The target is the pyridoxamine 5'-phosphate oxidase putative domain-containing protein from Lactobacillus.

Target sequence: MRFLNDDSTNNDFLDFVTDDIHNAVVSTVDKYDHPYAQVCDMLYHTDGKLYLMTKEGNELFNCIKRAPELVITASKGDGTMGSVGIALKGKAYIVDHKYQSEIFATNPYLNQIYASHLEEAKEYMHTIEVQLESGSIYDIRLNPIYQRKFQF

Starting minibinder sequence: GPDDRLTPEEQIDADRTAQVLRAARALVYVFRARGVPLTDDTYERIVDTALAPFGQPPDRRDVVLELLRRLS

This is the structural model for those sequences.
């Protein structure tokens, strides 16, 4: 798991987010104004935007269709007492199958998960485009602790 | 003697509490961004929602709830 520093670009941060962290919690609000949170993989990024997937009609899909505000948070240990946390704030949109080919190409484990149902899965899986506003890192693996904000 | 250092178990427990708190604070942020009111019931729902992805035991609920209210 790489280290970031003050010379790291937004692209470096998003590489870290998709490749090193990968698994995160998405936090949003449902149609009843109740909190909703779900585990998601951070699958792809380009042009300062982050991409996830959700199945048509599931709760996350419905939450995003209703309103775009969300926050993504994660933390990951390094096998010692060190860890790194991230937060991403932005607005999410369902964008049909945009970048689906790139997502499956860079995350080949998805082919194994769906196996014999792959073509059906691709039809009902929608791409979530997250238009990022800001990000942050809190890295306890370093002494002193490294903290930084990214603006998009 | 009066030693303030955390044991390894206490450190792991603190890290897990921080993870849940980070998700709970994220939910508070989304509520504020959308203008949805934050009542006592809302804070309780937020903490319960933030615990679920991590599989945390219910005994951390009150600690996270107190911290979230104090920080909010």
């Amino acid at each position: 798991m790489r280290f970031l520093n003050d010379d790291s670009t937004n692209n470096d941060f998003l590489d870290f987010v998709t490749d090193d962290i990968h698994n995160a919690v998405v936090s949003t609000v449902d149609k009843y104004d109740h909190p909703y949170a779900q585990v998601c993989d951070m699958l792809y990024h380009t042009d300062g935007k982050l991409y996830l997937m959700t199945k048509e009609g599931n709760e996350l899909f419905n939450c995003i269709k209703r309103a775009p505000e969300l926050v993504i948070t994660a933390s990951k240990g390094d096998g010692t007492m060190g860890s790194v946390g991230i937060a991403l704030k932005g607005k999410a949109y369902i964008v049909d199958h945009k970048y689906q080919s790139e997502i499956f190409a860079t995350n080949p484990y998805l082919n194994q998960i769906y196996a014999s149902h792959l073509e059906e899965a691709k039809e009902y899986m929608h791409t979530i485009e997250v238009q990022l506003e800001s990000g942050s890192i809190y890295d306890i693996r370093l002494n002193p602790i490294y903290q930084r904000k990214f603006q998009f | 003697g009066p030693d303030d250092r955390l044991t390894p178990e206490e450190q792991i427990d603190a890290d897990r509490t921080a993870q849940v708190l980070r998700a709970a604070r994220a939910l508070v942020y989304v509520f504020r961004a959308r203008g949805v009111p934050l009542t006592d019931d809302t804070y309780e729902r937020i903490v319960d929602t933030a615990l679920a992805p991590f599989g945390q035991p219910p005994d951390r609920r009150d600690v996270v709830l107190e911290l979230l209210r104090r920080l909010s």

All structures and outcomes described here are predicted by computation, and none is measured.

The first step mutates binder glutamine 19 to arginine and arginine 34 to methionine, both in helix 1. Gln19 rests against target Ser75, while Arg34 forms a salt bridge with target Glu69 and hydrogen bonds to Thr28 and the backbone of Val29, Ala67 and Glu69. Of the two, the starting design and this variant, the better predicted binder is the starting design, by far, so it remains the working design. The variant cannot be placed reliably on the target, and neither mutation can be singled out as the cause.

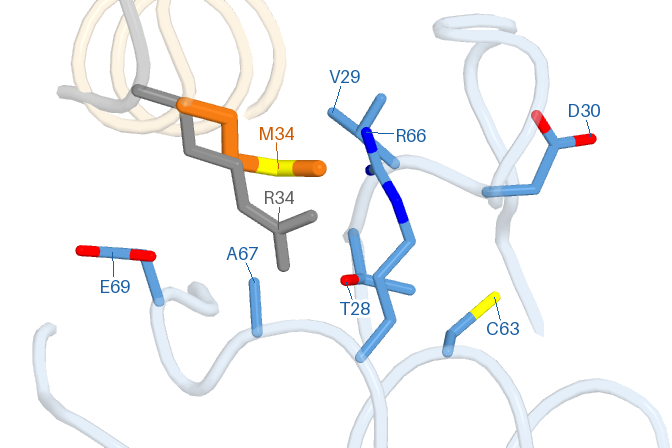
Arginine 34 to methionine, overlaid on the earlier pose near target Thr28, Val29, Ala67 and Glu69, with the old side chain gray, the new one orange and target residues blue. Dashes in these pictures mark polar contacts in a single prediction; the discussion ignores those that don't recur across predictions.

The next step changes alanine 26 to valine in helix 1 and phenylalanine 54 to glutamine in helix 2. The original residues touch target Val71 and Val25, respectively. Predicted binding goes down sharply, and no dependable pose emerges. Valine may crowd a close fit, or glutamine may weaken a hydrophobic contact, but the pair leaves this unresolved.

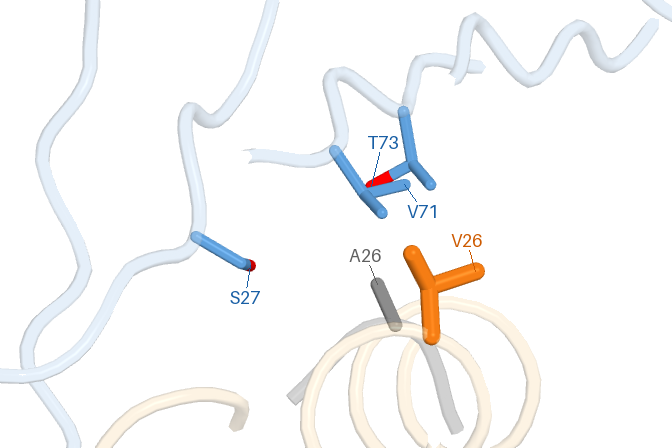
Alanine 26 to valine, overlaid on the earlier pose beside target Ser27, Val71 and Thr73.

Phenylalanine 31 to proline is then combined with isoleucine 46 to valine. Phe31, in helix 1, lies against target Val29, His34 and Pro35, and Ile46 meets the same Pro35 from helix 2. Introduced into the working design, the pair produces a large predicted loss in binding. The variant's position on the target is uncertain. Proline tends to disrupt helices and both substitutions remove hydrophobic surface, so either could contribute.

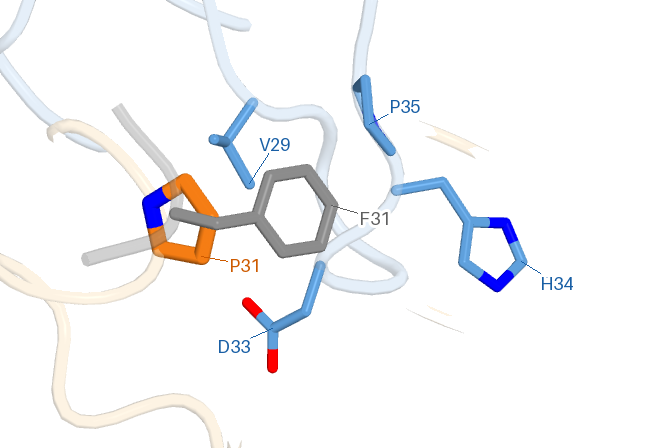
Phenylalanine 31 to proline, with target Val29, Asp33, His34 and Pro35.

The following step pairs leucine 27 to histidine with isoleucine 46 to methionine. Both original residues contact target Pro35, and Leu27, in helix 1, also contacts target Ser27. Together these mutations severely impair modelled binding. Those contacts persist and His27 adds hydrogen bonds to the backbone of target Thr28 and Tyr36, but binder Val30 loses target Thr28 and binder Arg34 loses its bond to target Val29. The new polar bonds may come at the expense of the surrounding fit.

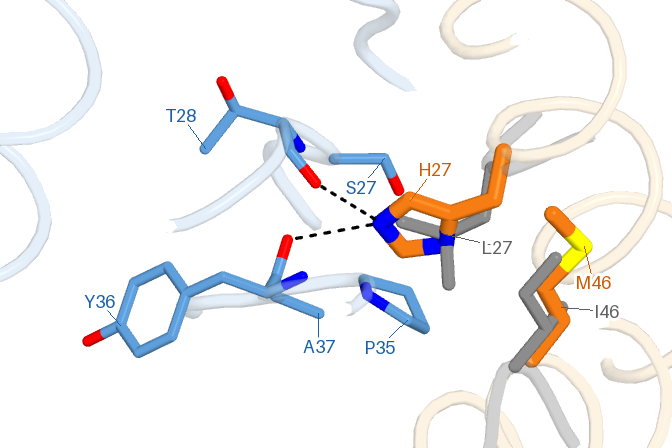
Leucine 27 to histidine and isoleucine 46 to methionine, with target Ser27, Thr28, Pro35 and Tyr36.

Tyrosine 29 to methionine replaces a helix 1 ring that lies against target Val71 and Lys89. Of the two designs, the working design is predicted to bind better. Met29 keeps Val71 but not Lys89, and binder Phe54 loses target Val25. The broad ring probably spans the two target side chains better than a narrow, flexible chain can.

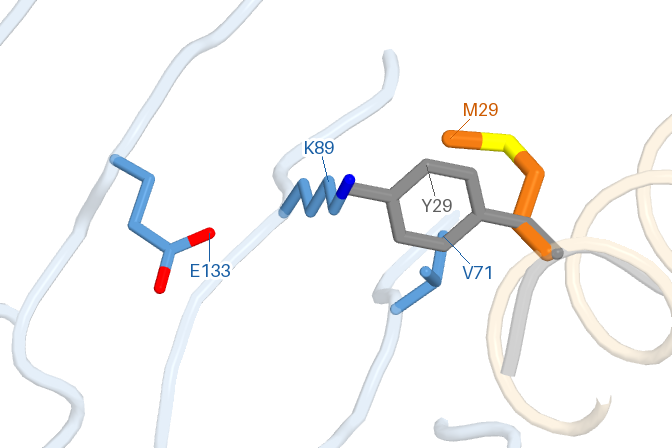
Tyrosine 29 to methionine, with target Val71, Lys89 and Glu133.

Isoleucine 46 to leucine moves the branch point of a side chain resting on target Pro35. Predicted binding falls steeply. Leu46 still touches Pro35, binder Ala23 gains target Val25, and binder Arg45 gains a hydrogen bond to target His34, while binder Pro53 loses Val25. These shifts hardly explain so large a loss, though they suggest that side-chain shape here influences how the helices sit.

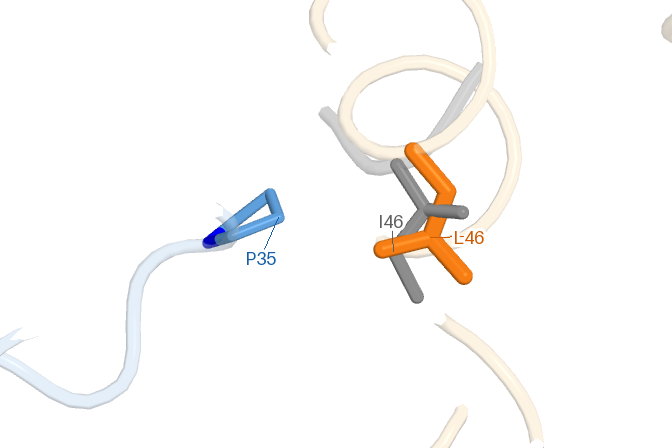
Isoleucine 46 to leucine, beside target Pro35.

Isoleucine 46 to methionine, now on its own, alters the same contact with target Pro35. It produces a predicted loss in binding. Met46 retains Pro35 and binder Gln11 picks up target Gly79, so the contacts offer no clear explanation; isoleucine's particular branching may simply fit best. The loss is smaller than when His27 accompanies it, suggesting that the histidine carries its own cost.

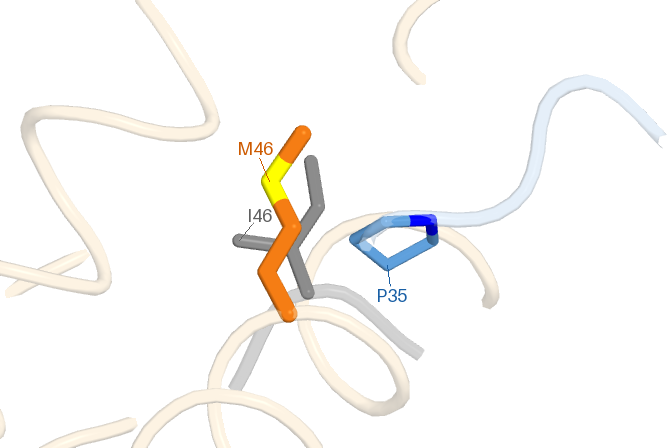
Isoleucine 46 to methionine, beside target Pro35.

Leucine 27 to valine shortens the side chain that contacts target Ser27 and Pro35. When introduced into this binder, it greatly impairs predicted binding, leaving no trustworthy pose. Taken with the histidine variant, this suggests that the position needs both the reach and the nonpolar character of leucine.

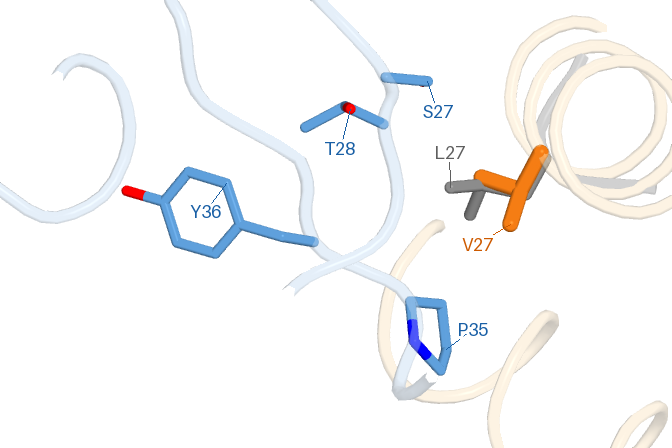
Leucine 27 to valine, with target Ser27, Thr28, Pro35 and Tyr36.

Valine 30 to serine alters a helix 1 residue nestled among target Thr28, Val29, Glu69, Leu70 and Val71. Of the two designs, the working design is by far the better predicted binder. The variant finds no settled position, plausibly because a small polar group leaves this largely nonpolar hollow underfilled.

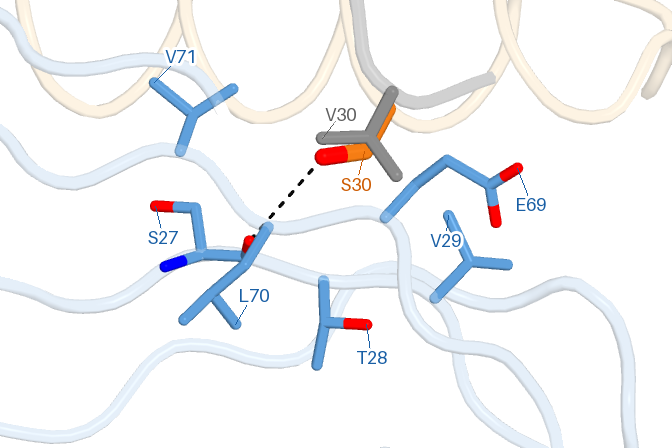
Valine 30 to serine, with target Thr28, Val29, Glu69, Leu70 and Val71.

Valine 30 to phenylalanine puts an aromatic ring among those same target residues. Computed binding drops heavily, again without a reliable pose. The ring is probably too bulky, and the two substitutions together point to a site closely matched to valine.

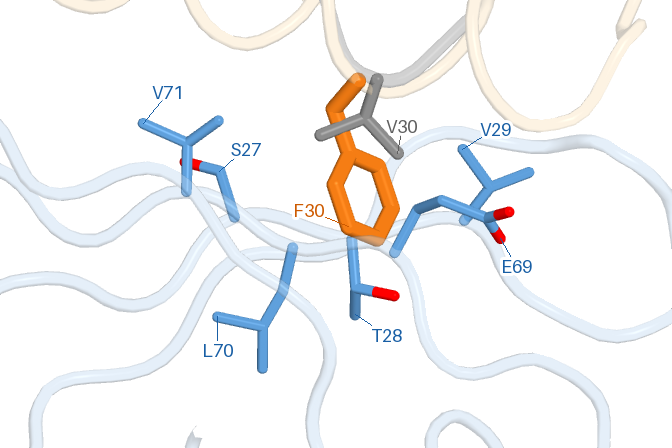
Valine 30 to phenylalanine, overlaid on the earlier pose among target Thr28, Val29, Glu69, Leu70 and Val71.

Arginine 34 to valine replaces the residue that bridges to target Glu69 and hydrogen bonds to Thr28 and the nearby backbone. It produces essentially no net change in predicted binding and is not retained. Val34 makes only nonpolar contacts, with target Val29 and Glu69, and binder Val30 loses Glu69. Arginine's bonds may be offset by the cost of shedding water and by its proximity to the like-charged target Arg66. The loss of those bonds alone is therefore unlikely to explain the first step.

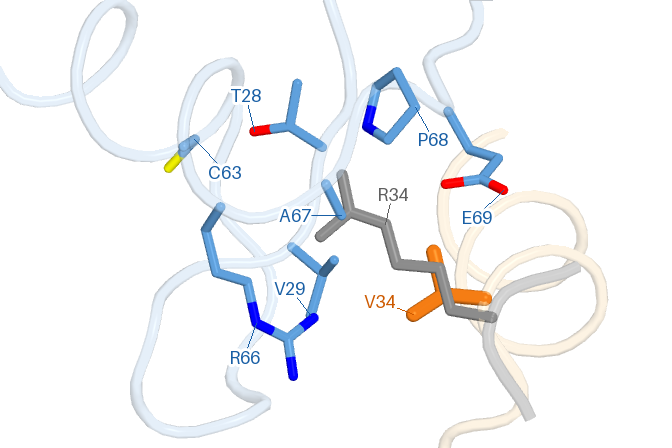
Arginine 34 to valine, with target Thr28, Val29, Arg66, Ala67 and Glu69.

Arginine 22 to methionine removes the charge from a helix 1 residue lying on target Thr73 and Gly85. It has no appreciable effect on predicted binding, and the working design stands. Met22 keeps only Thr73, while binder Gln11 and Asp15 gain contact with target Gly79. Arginine seems to contribute mainly through its nonpolar stem, which methionine can mimic.

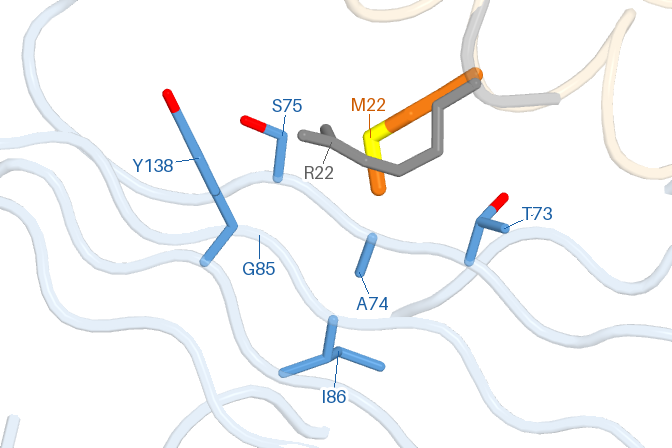
Arginine 22 to methionine, with target Thr73, Ala74, Ser75 and Gly85.

Phenylalanine 31 to histidine changes the ring set against target Val29, His34 and Pro35. Of the two designs, the one with phenylalanine is expected to bind better. His31 keeps Val29 and Pro35 but loses His34, suggesting that a smaller, more polar ring covers this patch less well.

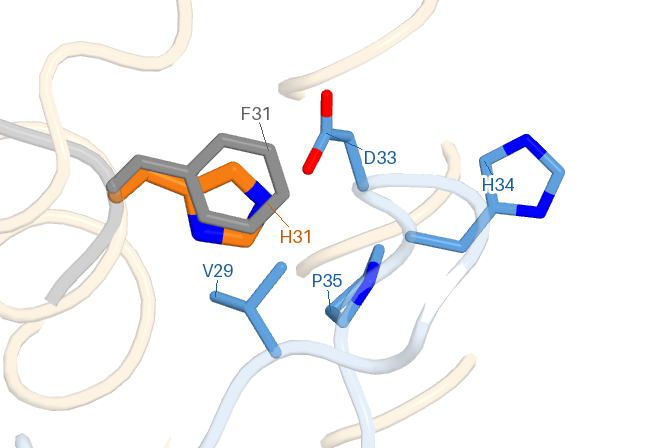
Phenylalanine 31 to histidine, with target Val29, Asp33, His34 and Pro35.

Proline 53 to valine alters a helix 2 residue touching target Val25 and Ala37. Predicted binding goes up, and this variant becomes the working design. Val53 keeps both partners, and binder Phe31 gains target Asp33. Valine restores a backbone amide hydrogen while remaining compact and hydrophobic, which may steady the helix or seat it better against the target's strands.

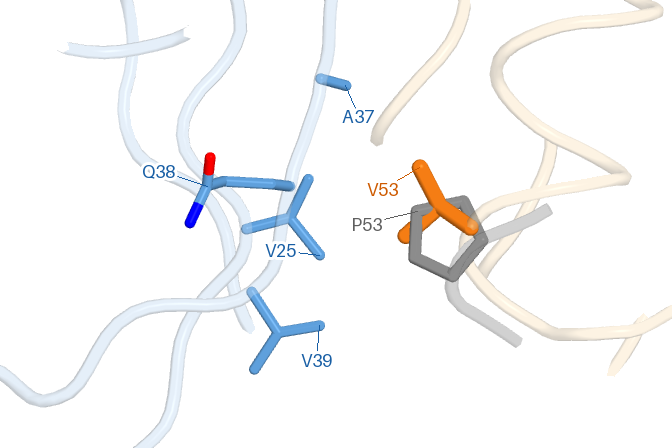
Proline 53 to valine, with target Val25, Ala37, Gln38 and Val39.

Alanine 23 to threonine is next combined with valine 36 to isoleucine. Ala23, in helix 1, only grazes target Val25, Ser27 and Thr73, and Val36, in the loop after that helix, touches target Asp33. Introduced into the working design, the pair produces a predicted gain in binding, and both are carried forward alongside Val53. Thr23 remains in light contact, now also with target Ala37, and Ile36 reaches target Val29 as well as Asp33. Slightly larger side chains may fill spare room, although their separate contributions are unknown.

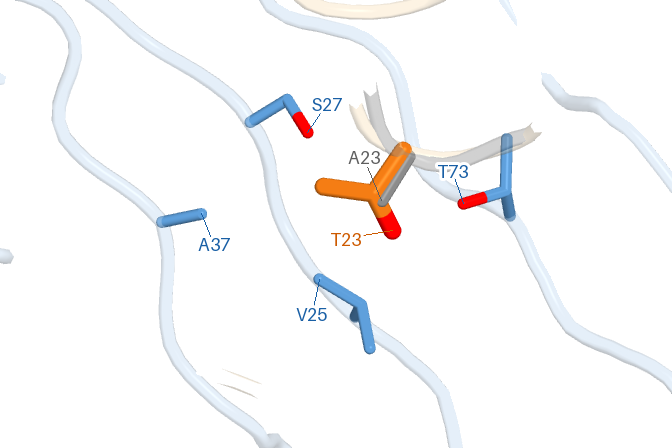
Alanine 23 to threonine, with target Val25, Ser27, Ala37 and Thr73.

The next step mutates aspartate 15 to isoleucine and valine 63 to glutamate. Asp15, in helix 1, now touches target Gly79, whereas Val63, in helix 3, has no consistent partner on the target. The pair has little effect on modelled binding and is not kept. Ile15 still meets Gly79 and Glu63 stays clear of the target, so the interface hardly changes.

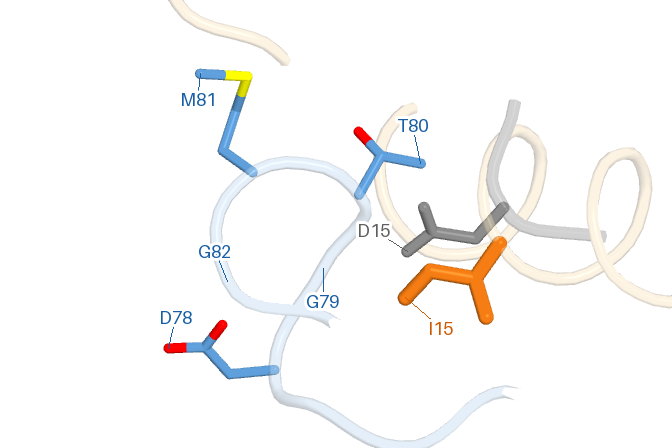
Aspartate 15 to isoleucine, with target Asp78, Gly79, Thr80 and Met81.

Aspartate 3 to tyrosine is paired with phenylalanine 54 to asparagine. Asp3, in the N-terminal loop, makes no lasting target contact, and Phe54 rests on target Val25. Of the working design and this variant, neither is clearly the better predicted binder, so the working design stays. Tyr3 reaches target Met81, Asn54 only brushes Val25, and binder Val53 gains target Gln38. Gains and losses may cancel, or the ring at position 54 may matter little once Val53 is present.

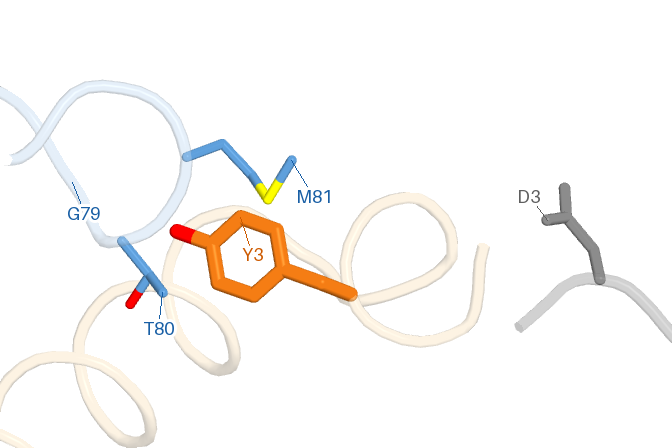
Aspartate 3 to tyrosine, with the earlier binder overlaid on the new pose near target Gly79, Thr80 and Met81.

Arginine 22 to methionine is revisited in the current working design, where Arg22 touches only target Thr73. Predicted binding stays about level, and arginine is kept. Met22 extends to target Ala74 and Ser75 as well, without evident benefit, again suggesting that either long side chain serves.

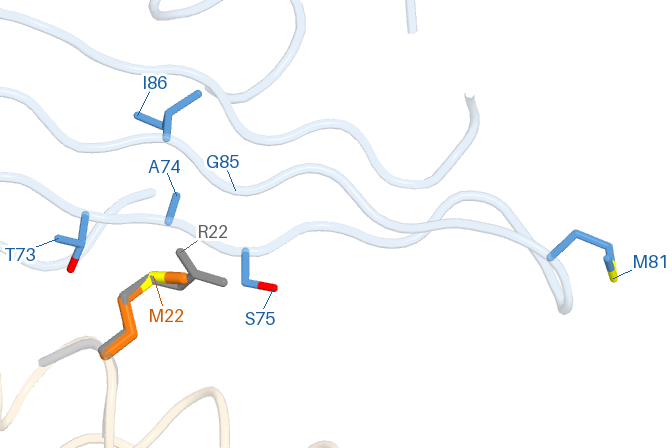
Arginine 22 to methionine, with target Thr73, Ala74, Ser75 and Gly85.

Aspartate 15 to isoleucine is then made alone, at the contact with target Gly79. It produces no real change in predicted binding and is not adopted. Ile15 keeps Gly79, while binder Ile36 loses target Val29. A glycine in a target loop presumably offers little surface for a hydrophobic side chain to bury.

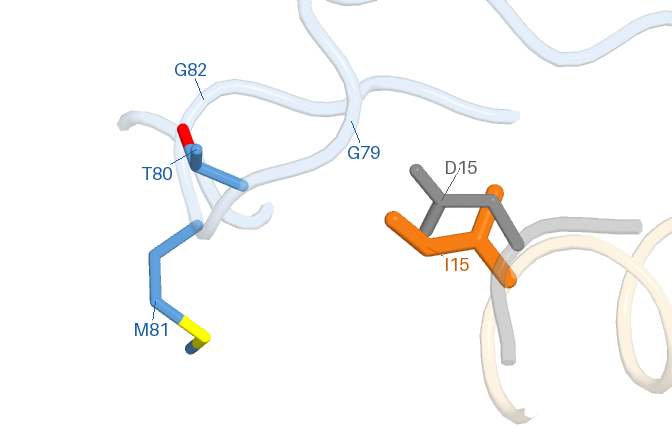
Aspartate 15 to isoleucine, with target Gly79, Thr80, Met81 and Gly82.

The best design overall carries alanine 23 to threonine, valine 36 to isoleucine and proline 53 to valine. It is predicted to bind better than the starting design, with a confidently modelled interface.

Final sequence: GPDDRLTPEEQIDADRTAQVLRTARALVYVFRARGIPLTDDTYERIVDTALAVFGQPPDRRDVVLELLRRLS

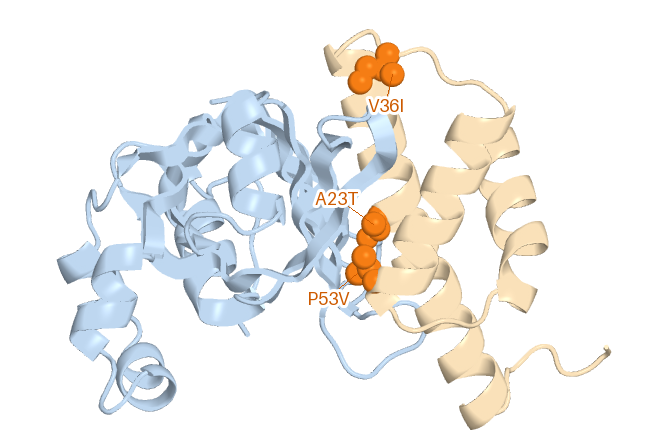
The final complex, with the target pale blue, the binder pale orange and the side chains that differ from the start as orange spheres.

For this target, the predictions favor closely fitted hydrophobic side chains from helices 1 and 2 lying across its strands. Binder position 30 prefers valine in the hollow formed by target Thr28, Val29 and Glu69 to Val71. Around target Pro35, the preferred binder residues are Leu27, Phe31 and Ile46, and binder Tyr29 is favored over target Val71 and Lys89. Modelled binding also benefits from valine in place of proline at binder position 53, against target Val25 and Ala37, and from Thr23 and Ile36 taken together.

Binder positions 15, 22 and 34 appear more permissive, each accepting a nonpolar replacement for a charged residue with little predicted change, even where a salt bridge is lost. The predictions disfavor shrinking, enlarging or adding polarity to the central side chains, and even an exchange as mild as isoleucine 46 to leucine. Extra hydrogen bonds or peripheral contacts do not appear to make up for disturbing that fit.